The target is a DUF1840 family protein from Burkholderiales bacteria.

Target sequence: MITFKSKSSPAVMMYKEHAERILELLNKSPTRGVITAAEVPTALAALEKEIELSKLHPDMDIEHHPDSTHNTDALDGDGPDLVEKQHVGFAARVYPLLEMLRTAMTDGHDVMWGI

The site brings together two parts of the target chain. Near the amino terminus, Thr3, Val12, Met13 and Met14 lie in strands, Met1, Pro10, Ala11 and Tyr15 in loops, and His18 in a helix. Farther along come the helical residues Val88, Gly89, Ala92, Arg93, Pro96 and Glu99. Our binder is a minibinder of 79 residues.

Starting sequence: PVFILRKTEPLPDGNKRVEVKVIMDSGRIIRVKATVPPNWSDEKVAEQIERRLPYIEKLSAGLPFPVVYLDLTGASNNN

Computed backbone of the complex, before any changes:
């Protein structure tokens, strides 16, 4: 489990696998690191962009739907709810970190993780 | 799941109250209000709540705005 910490914000903890995906997008080490106050606006923009991309391109987010059968899953039952659940799960995991980054940008704080 | 430690306040008996928002992978939000020993780290609090997630999910089932109360001061002799 990886813990993100910043002054004036609640600590945000998530599973390592989920945090690694986010930190790779930011070109940061998953074991330990910092997003400095100067880097926060760029990191925030990158995460917001990734959330929007995952909504528009669900095939980028889900390996269990690797081919064109996605077009027929909606007719074959509740296929869309599985895709929506995965998108909600990613956004739900990222939003607490986005809120931390927004506060850090406003207050001029770093965001740190690891020991 | 994602754990957000929103609030920690000391209690008169020396323990502390921690309010934790747990965001499930489904997007479901469960608020946990736990009484814990004062020397527990944020990571320790999250781990102990995580160990009880199946129980917390069952207690909260069917509730639109679930709040679960835990007393962890007696359950953590070595943890």
């Amino acid at each position: 489990m990886i813990t993100f910490k910043s002054k004036s914000s609640p600590a945000v903890m998530m599973y390592k696998e989920h945090a690694e995906r986010i930190l790779e997008l930011l070109n940061k080490s998953p074991t330990r690191g910092v997003i400095t106050a100067a880097e926060v606006p760029t990191a925030l923009a990158a995460l917001e962009k990734e959330i929007e991309l995952s909504k528009l391109h669900p095939d980028m987010d889900i390996e269990h739907h690797p081919d064109s059968t996605h077009n027929t899953d909606a007719l074959d039952g509740d296929g869309p709810d599985l895709v929506e659940k995965q998108h909600v799960g990613f956004a739900a995991r990222v939003y607490p970190l986005l809120e931390m980054l927004r506060t850090a940008m406003t207050d001029g704080h770093d965001v740190m993780w690891g020991i | 799941p994602v754990f957000i430690l929103r609030k920690t306040e000391p209690l008169p008996d020396g323990n502390k109250r921690v309010e934790v928002k747990v965001i499930m992978d489904s997007g479901r939000i469960i608020r946990v209000k736990a009484t814990v020993p004062p020397n527990w780290s944020d990571e320790k609090v999250a781990e102990q709540i995580e160990r009880r997630l199946p129980y917390i999910e069952k207690l909260s089932a069917g509730l639109p705005f679930p709040v679960v109360y835990l007393d962890l001061t007696g359950a953590s002799n070595n943890n």

Nothing here is measured in the laboratory: both the structures and the effects on binding are computed. Each step makes one mutation in the working design, the best binder so far, and only a predicted improvement is carried forward.

We begin with I4A, which shortens Ile4 in the binder's first strand to a methyl side chain. The starting design cannot be placed reliably on the target, so we cannot say what Ile4 touches. Does I4A make the binder bind better?

Prediction: No, it binds worse. The placement remains uncertain, leaving no contacts to interpret, though alanine may simply offer too little nonpolar surface. We keep the starting design.

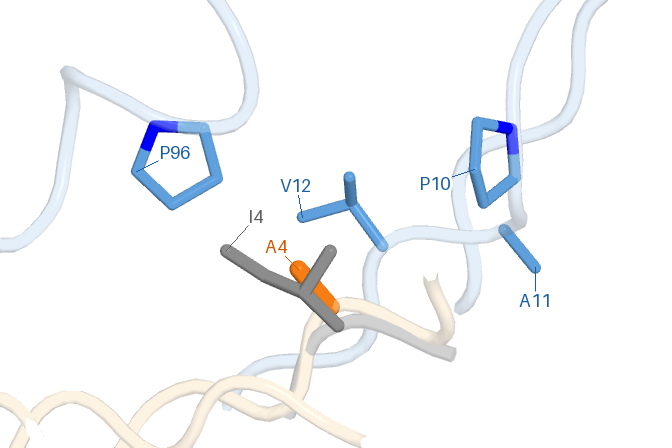
I4A is shown near target Pro10, Ala11, Val12 and Pro96, with the old side chain in gray, the new one in orange and the target's residues in blue. Dashes in these pictures mark polar contacts in a single prediction; the text counts only contacts that most of the models share.

I4V takes the same isoleucine, whose partners are unknown, and removes one carbon while keeping the branch next to the backbone. Does this variant hold onto the target as well as before?

Prediction: Yes, and even better. The binder now takes a well-defined position, with Val4 nestled against the target's Pro10, Val12 and Pro96. These residues probably form a small hydrophobic pocket that alanine underfills and isoleucine crowds. I4V enters the working design.

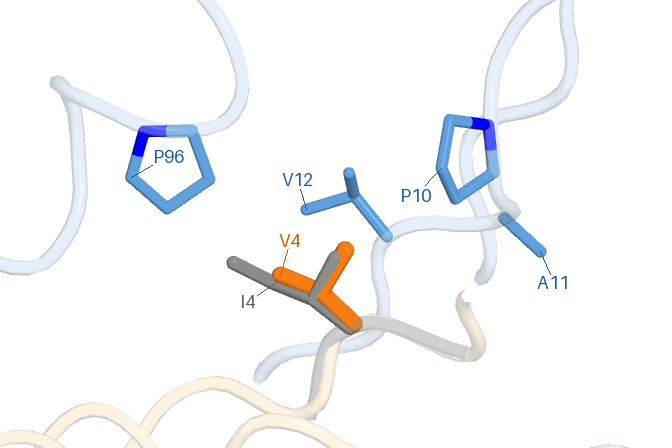
I4V is shown with target Pro10, Ala11, Val12 and Pro96.

Asp25, in a binder loop, forms a salt bridge with target Arg93 and a hydrogen bond between its backbone and that of target Gly89. D25E lengthens the side chain by one methylene. Would you say this raises binding?

Prediction: It doesn't; binding is essentially flat. Glu25 keeps both interactions and also lies against Arg93, while binder Phe3 loses its packing with target Met13. Either acid seems able to reach the arginine. Asp25 stays.

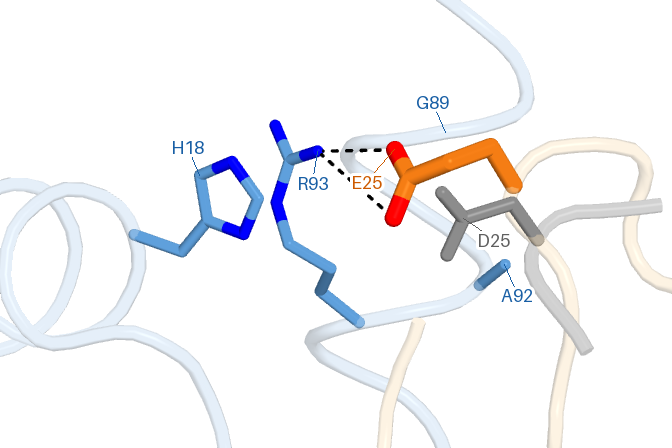
D25E is shown with target His18, Gly89, Ala92 and Arg93.

Back in the binder's first strand, Arg6 only grazes target Pro10. R6E turns its positive charge negative. Is there any binding penalty?

Prediction: None; it's a large bonus. Glu6 makes the same glancing contact with Pro10, so the contacts do not explain the gain. Longer-range electrostatics or an effect on the binder's own fold could contribute, but both are conjecture. The working design becomes I4V/R6E.

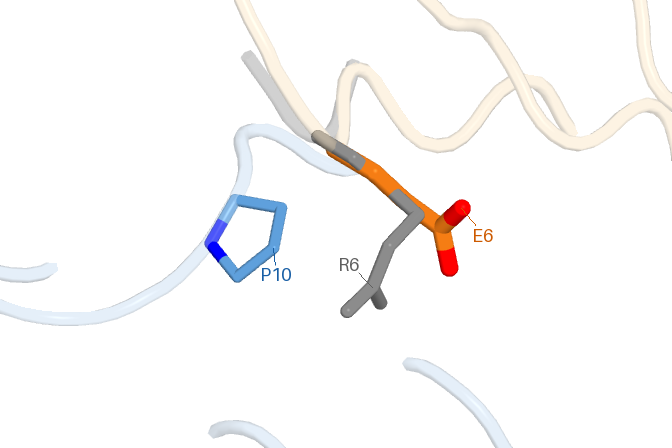
R6E is shown with target Pro10.

Next door, binder Leu5 hydrogen bonds with target Ala11, backbone to backbone. L5I keeps the size of the side chain and moves its branch closer to the main chain. Does the binder bind better for it?

Prediction: No, it binds worse. Ile5 retains the hydrogen bond and adds packing against target Ala11 and Met13, so there is no lost contact to blame. Perhaps the new shape sits less comfortably where the two backbones meet. We keep Leu5.

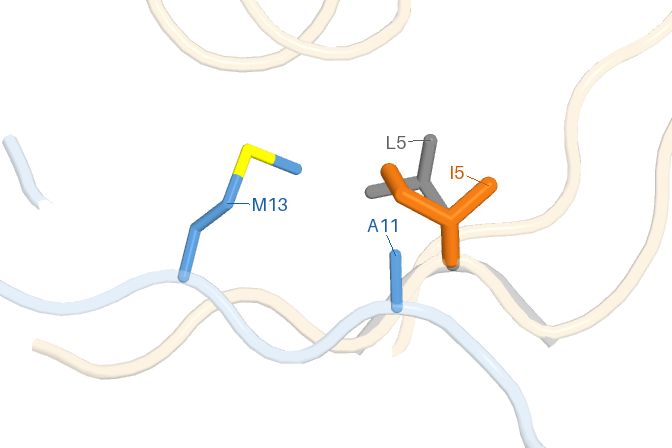
L5I is shown with target Ala11 and Met13.

V4E puts a carboxylate on the binder's first strand, where Val4 meets target Pro10, Val12 and Pro96. Does the variant still hold on as well?

Prediction: No, it holds on far less well. The model no longer settles on a trustworthy arrangement of the complex. A likely reason is that glutamate would have to shed water to enter a nonpolar pocket that offers no compensating charge. Val4 remains.

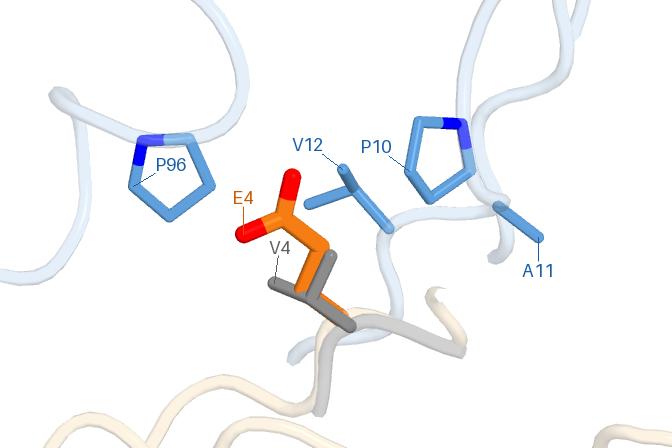
V4E is shown with target Pro10, Ala11, Val12 and Pro96.

On the same strand, Phe3 rests against target Met1 and Met13 and shares a main-chain hydrogen bond with Met13. F3W enlarges its aromatic side chain. Does that raise binding?

Prediction: It doesn't; binding stays about level. Trp3 preserves those interactions and reaches target Tyr15 as well. Phenylalanine may already supply most of the useful surface for the two methionines, and it stays in the working design.

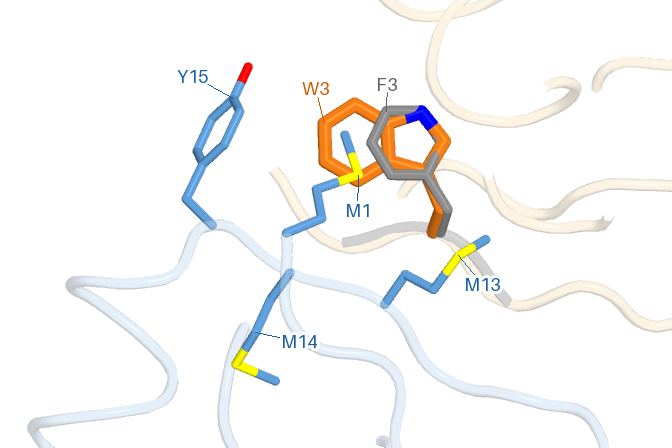
F3W is shown with target Met1, Met13, Met14 and Tyr15.

Binder loop residue Ser26 just brushes target Val88. S26E replaces this small polar side chain with a longer, charged one. Is there a price to pay in binding?

Prediction: None to speak of, and no bonus either. Glu26 also has only marginal contact with Val88, which suggests a position at the rim where a charge can remain in water. The mutation is not carried forward.

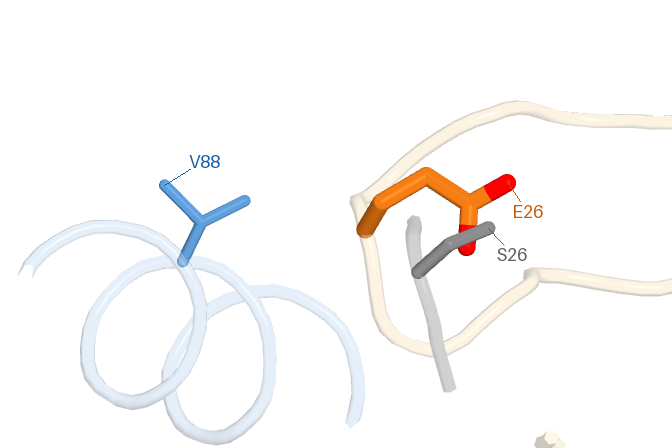
S26E is shown with target Val88.

In the same loop, D25G removes the side chain with which binder Asp25 forms its salt bridge to target Arg93. Does this make for better binding?

Prediction: No, binding goes down. Gly25 merely skims target Lys85, Val88 and Gly89, and the salt bridge is gone. Since glutamate is tolerated here, the missing negative charge is a plausible cause, although glycine may also loosen the loop. We retain Asp25.

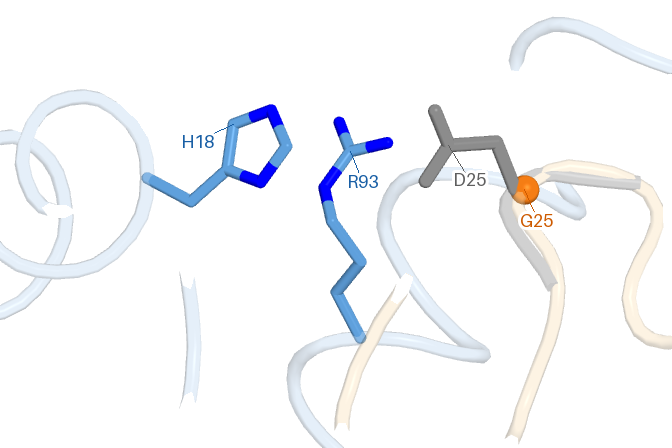
D25G is shown with target His18 and Arg93.

Pro1, in the loop at the binder's amino terminus, leans on target Tyr15. P1W swaps its compact ring for a broad indole. Does the variant grip the target as well as before?

Prediction: No, it grips less well. Trp1 spreads over target Met1, Met13, Met14 and Tyr15, with backbone hydrogen bonds to Tyr15 and His18. Other contacts shift too: binder Ile23 meets target Arg93, and binder Asp25 gains hydrogen bonds with His18 and Arg93 but loses its salt bridge. Binder Phe3 also leaves target Met1, and binder Glu50 loses its hydrogen bond to Tyr15. Making room for tryptophan appears to cost more than the new contacts return, so Pro1 stays.

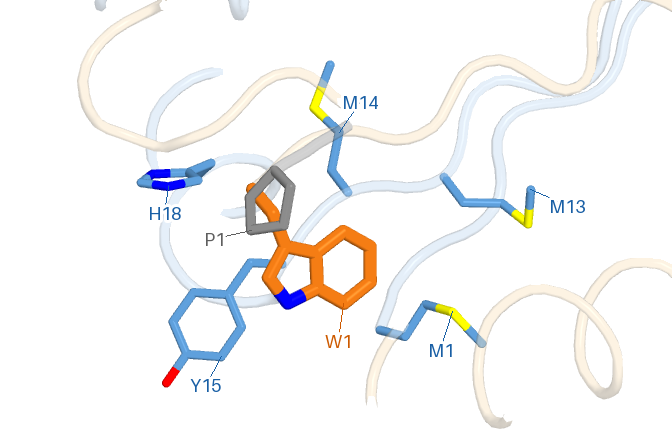
P1W is shown with target Met1, Met13, Met14, Tyr15 and His18.

Return to binder Phe3, with its ring against target Met1 and Met13 and its backbone bonded to Met13. F3V substitutes a small hydrophobic residue that is common in strands. Do you expect it to raise binding?

Prediction: It doesn't; it lowers it sharply. The binder can no longer be positioned with confidence. Taken with the tolerance for tryptophan, this suggests that the methionines need a large, perhaps specifically aromatic, partner. We keep Phe3.

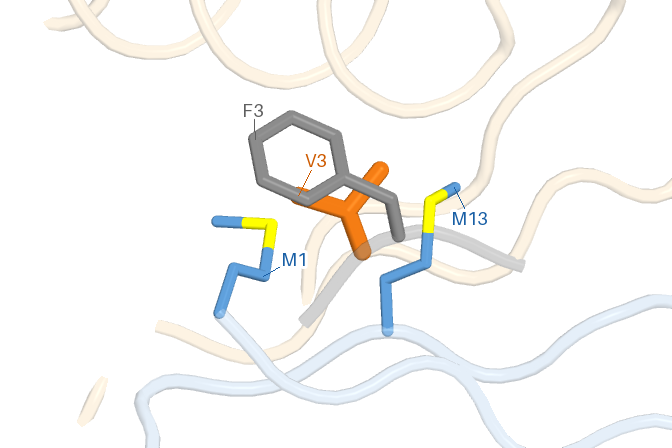
F3V is shown with target Met1 and Met13.

V4M offers target Pro10, Val12 and Pro96 a longer, flexible, unbranched side chain in place of binder Val4. Any binding penalty here?

Prediction: Yes, a penalty. Met4 touches both prolines but loses Val12, while binder Glu6 settles against Pro10. Methionine probably matches the pocket's shape less closely than compact valine, which we retain.

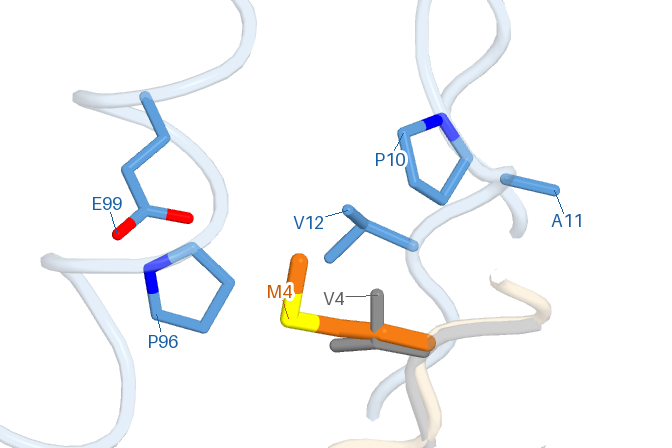
V4M is shown with target Pro10, Ala11, Val12, Pro96 and Glu99.

S26D places a short acidic side chain in the binder loop, where Ser26 scarcely reaches target Val88. Does it help the binder bind?

Prediction: No, binding stays about the same. Asp26 is likewise only just in contact with Val88. With serine, glutamate and aspartate faring alike, this side chain seems to contribute little to the interface. Ser26 remains.

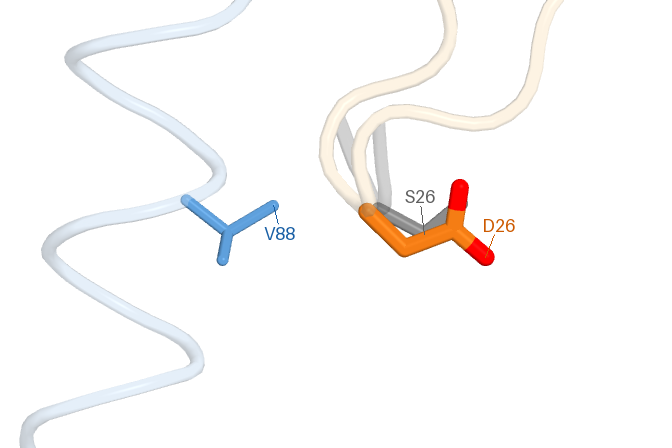
S26D is shown with target Val88.

V4L keeps a branched hydrocarbon where binder Val4 contacts target Pro10, Val12 and Pro96, but moves the branch one carbon outward. Does this variant hold on as well as the working design?

Prediction: No, it holds on much less well. Leu4 contacts Val12 and Pro96 but gives up Pro10. As with methionine, a larger side chain engages less of the pocket, which suggests that shape matters along with hydrophobicity. Val4 stays.

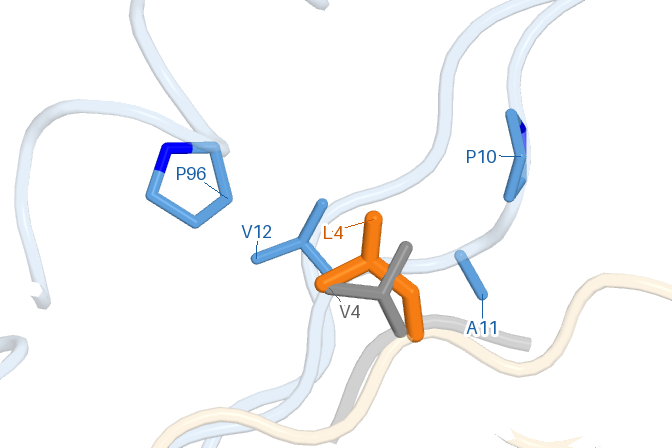
V4L is shown with target Pro10, Ala11, Val12 and Pro96.

In the binder's first helix, Glu50 lies against target Tyr15 and hydrogen bonds to it. E50D keeps the charge on a side chain one methylene shorter. Would you say it raises binding?

Prediction: It does. Asp50 maintains both interactions with Tyr15 and adds packing against target Met1. The shorter acid may let the helix sit more snugly while still accepting the hydrogen bond. E50D joins the working design.

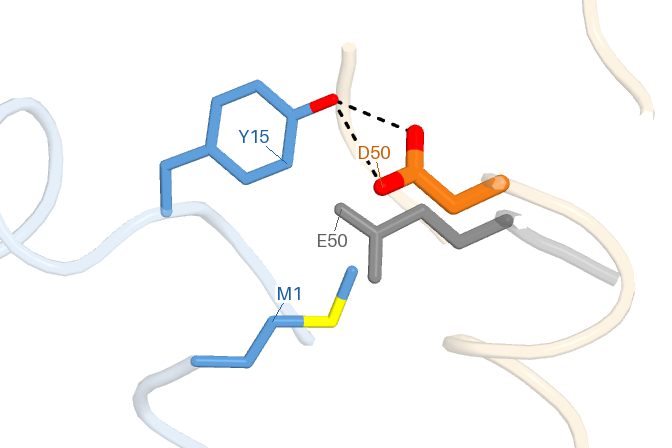
E50D is shown with target Met1 and Tyr15.

Binder Asp50 now touches target Met1 and Tyr15 and hydrogen bonds to the tyrosine. D50M gives those neighbors a nonpolar partner instead. Does binding pay a penalty?

Prediction: Yes, it does. Met50 still rests on Tyr15, but both the hydrogen bond and the Met1 contact disappear. Across the three residues tried here, a short hydrogen-bond acceptor seems to fit best. We keep Asp50.

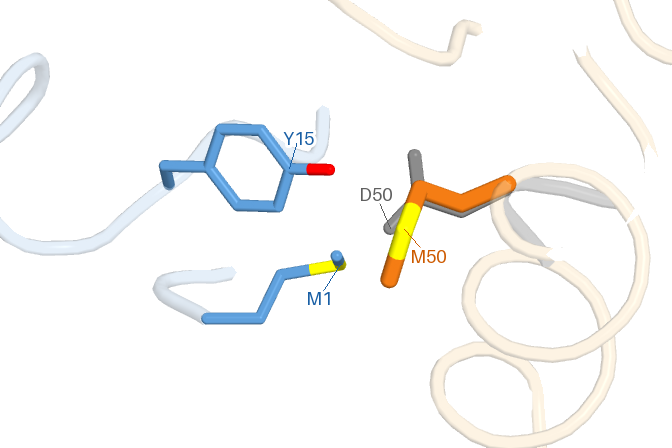
D50M is shown with target Met1 and Tyr15.

The best design of the series is I4V/R6E/E50D. It is predicted to bind far better than the starting design, and its interface is modelled with confidence.

Final sequence: PVFVLEKTEPLPDGNKRVEVKVIMDSGRIIRVKATVPPNWSDEKVAEQIDRRLPYIEKLSAGLPFPVVYLDLTGASNNN

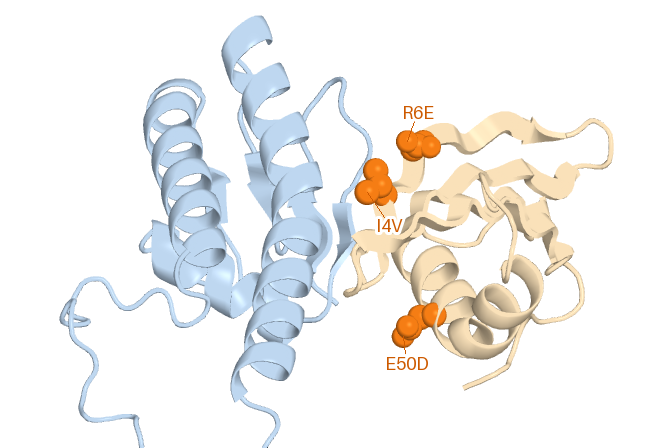
The whole final complex is shown with the target in pale blue, the binder in pale orange and the side chains changed by I4V/R6E/E50D as orange spheres.

So what does this target want from a binder? The predictions favor a strand that pairs with the target's backbone, with binder Phe3 bonded to Met13 and binder Leu5 to Ala11. Position 3 does best with a large aromatic side chain over target Met1 and Met13, and position 5 prefers leucine to isoleucine. Between them, position 4 favors valine in the pocket of target Pro10, Val12 and Pro96. Binder Val2 and Ile23 extend the nonpolar contact around Pro96, while Asp42, Glu43 and Ala46 of the binder's helix meet the target's amino-terminal region, though no step tests these five residues.

Around that core, the predictions favor an acid at binder position 25 to pair with target Arg93, and aspartate at position 50 to hydrogen bond with target Tyr15. They strongly prefer glutamate to arginine at binder position 6, for reasons the contacts leave open, and accept serine or either acid at position 26. They argue against a smaller, larger or charged replacement for Val4, a small side chain at position 3, tryptophan at position 1, and removing the acid at position 25 or 50. In these models, a close fit at the key positions counts for more than extra contacts.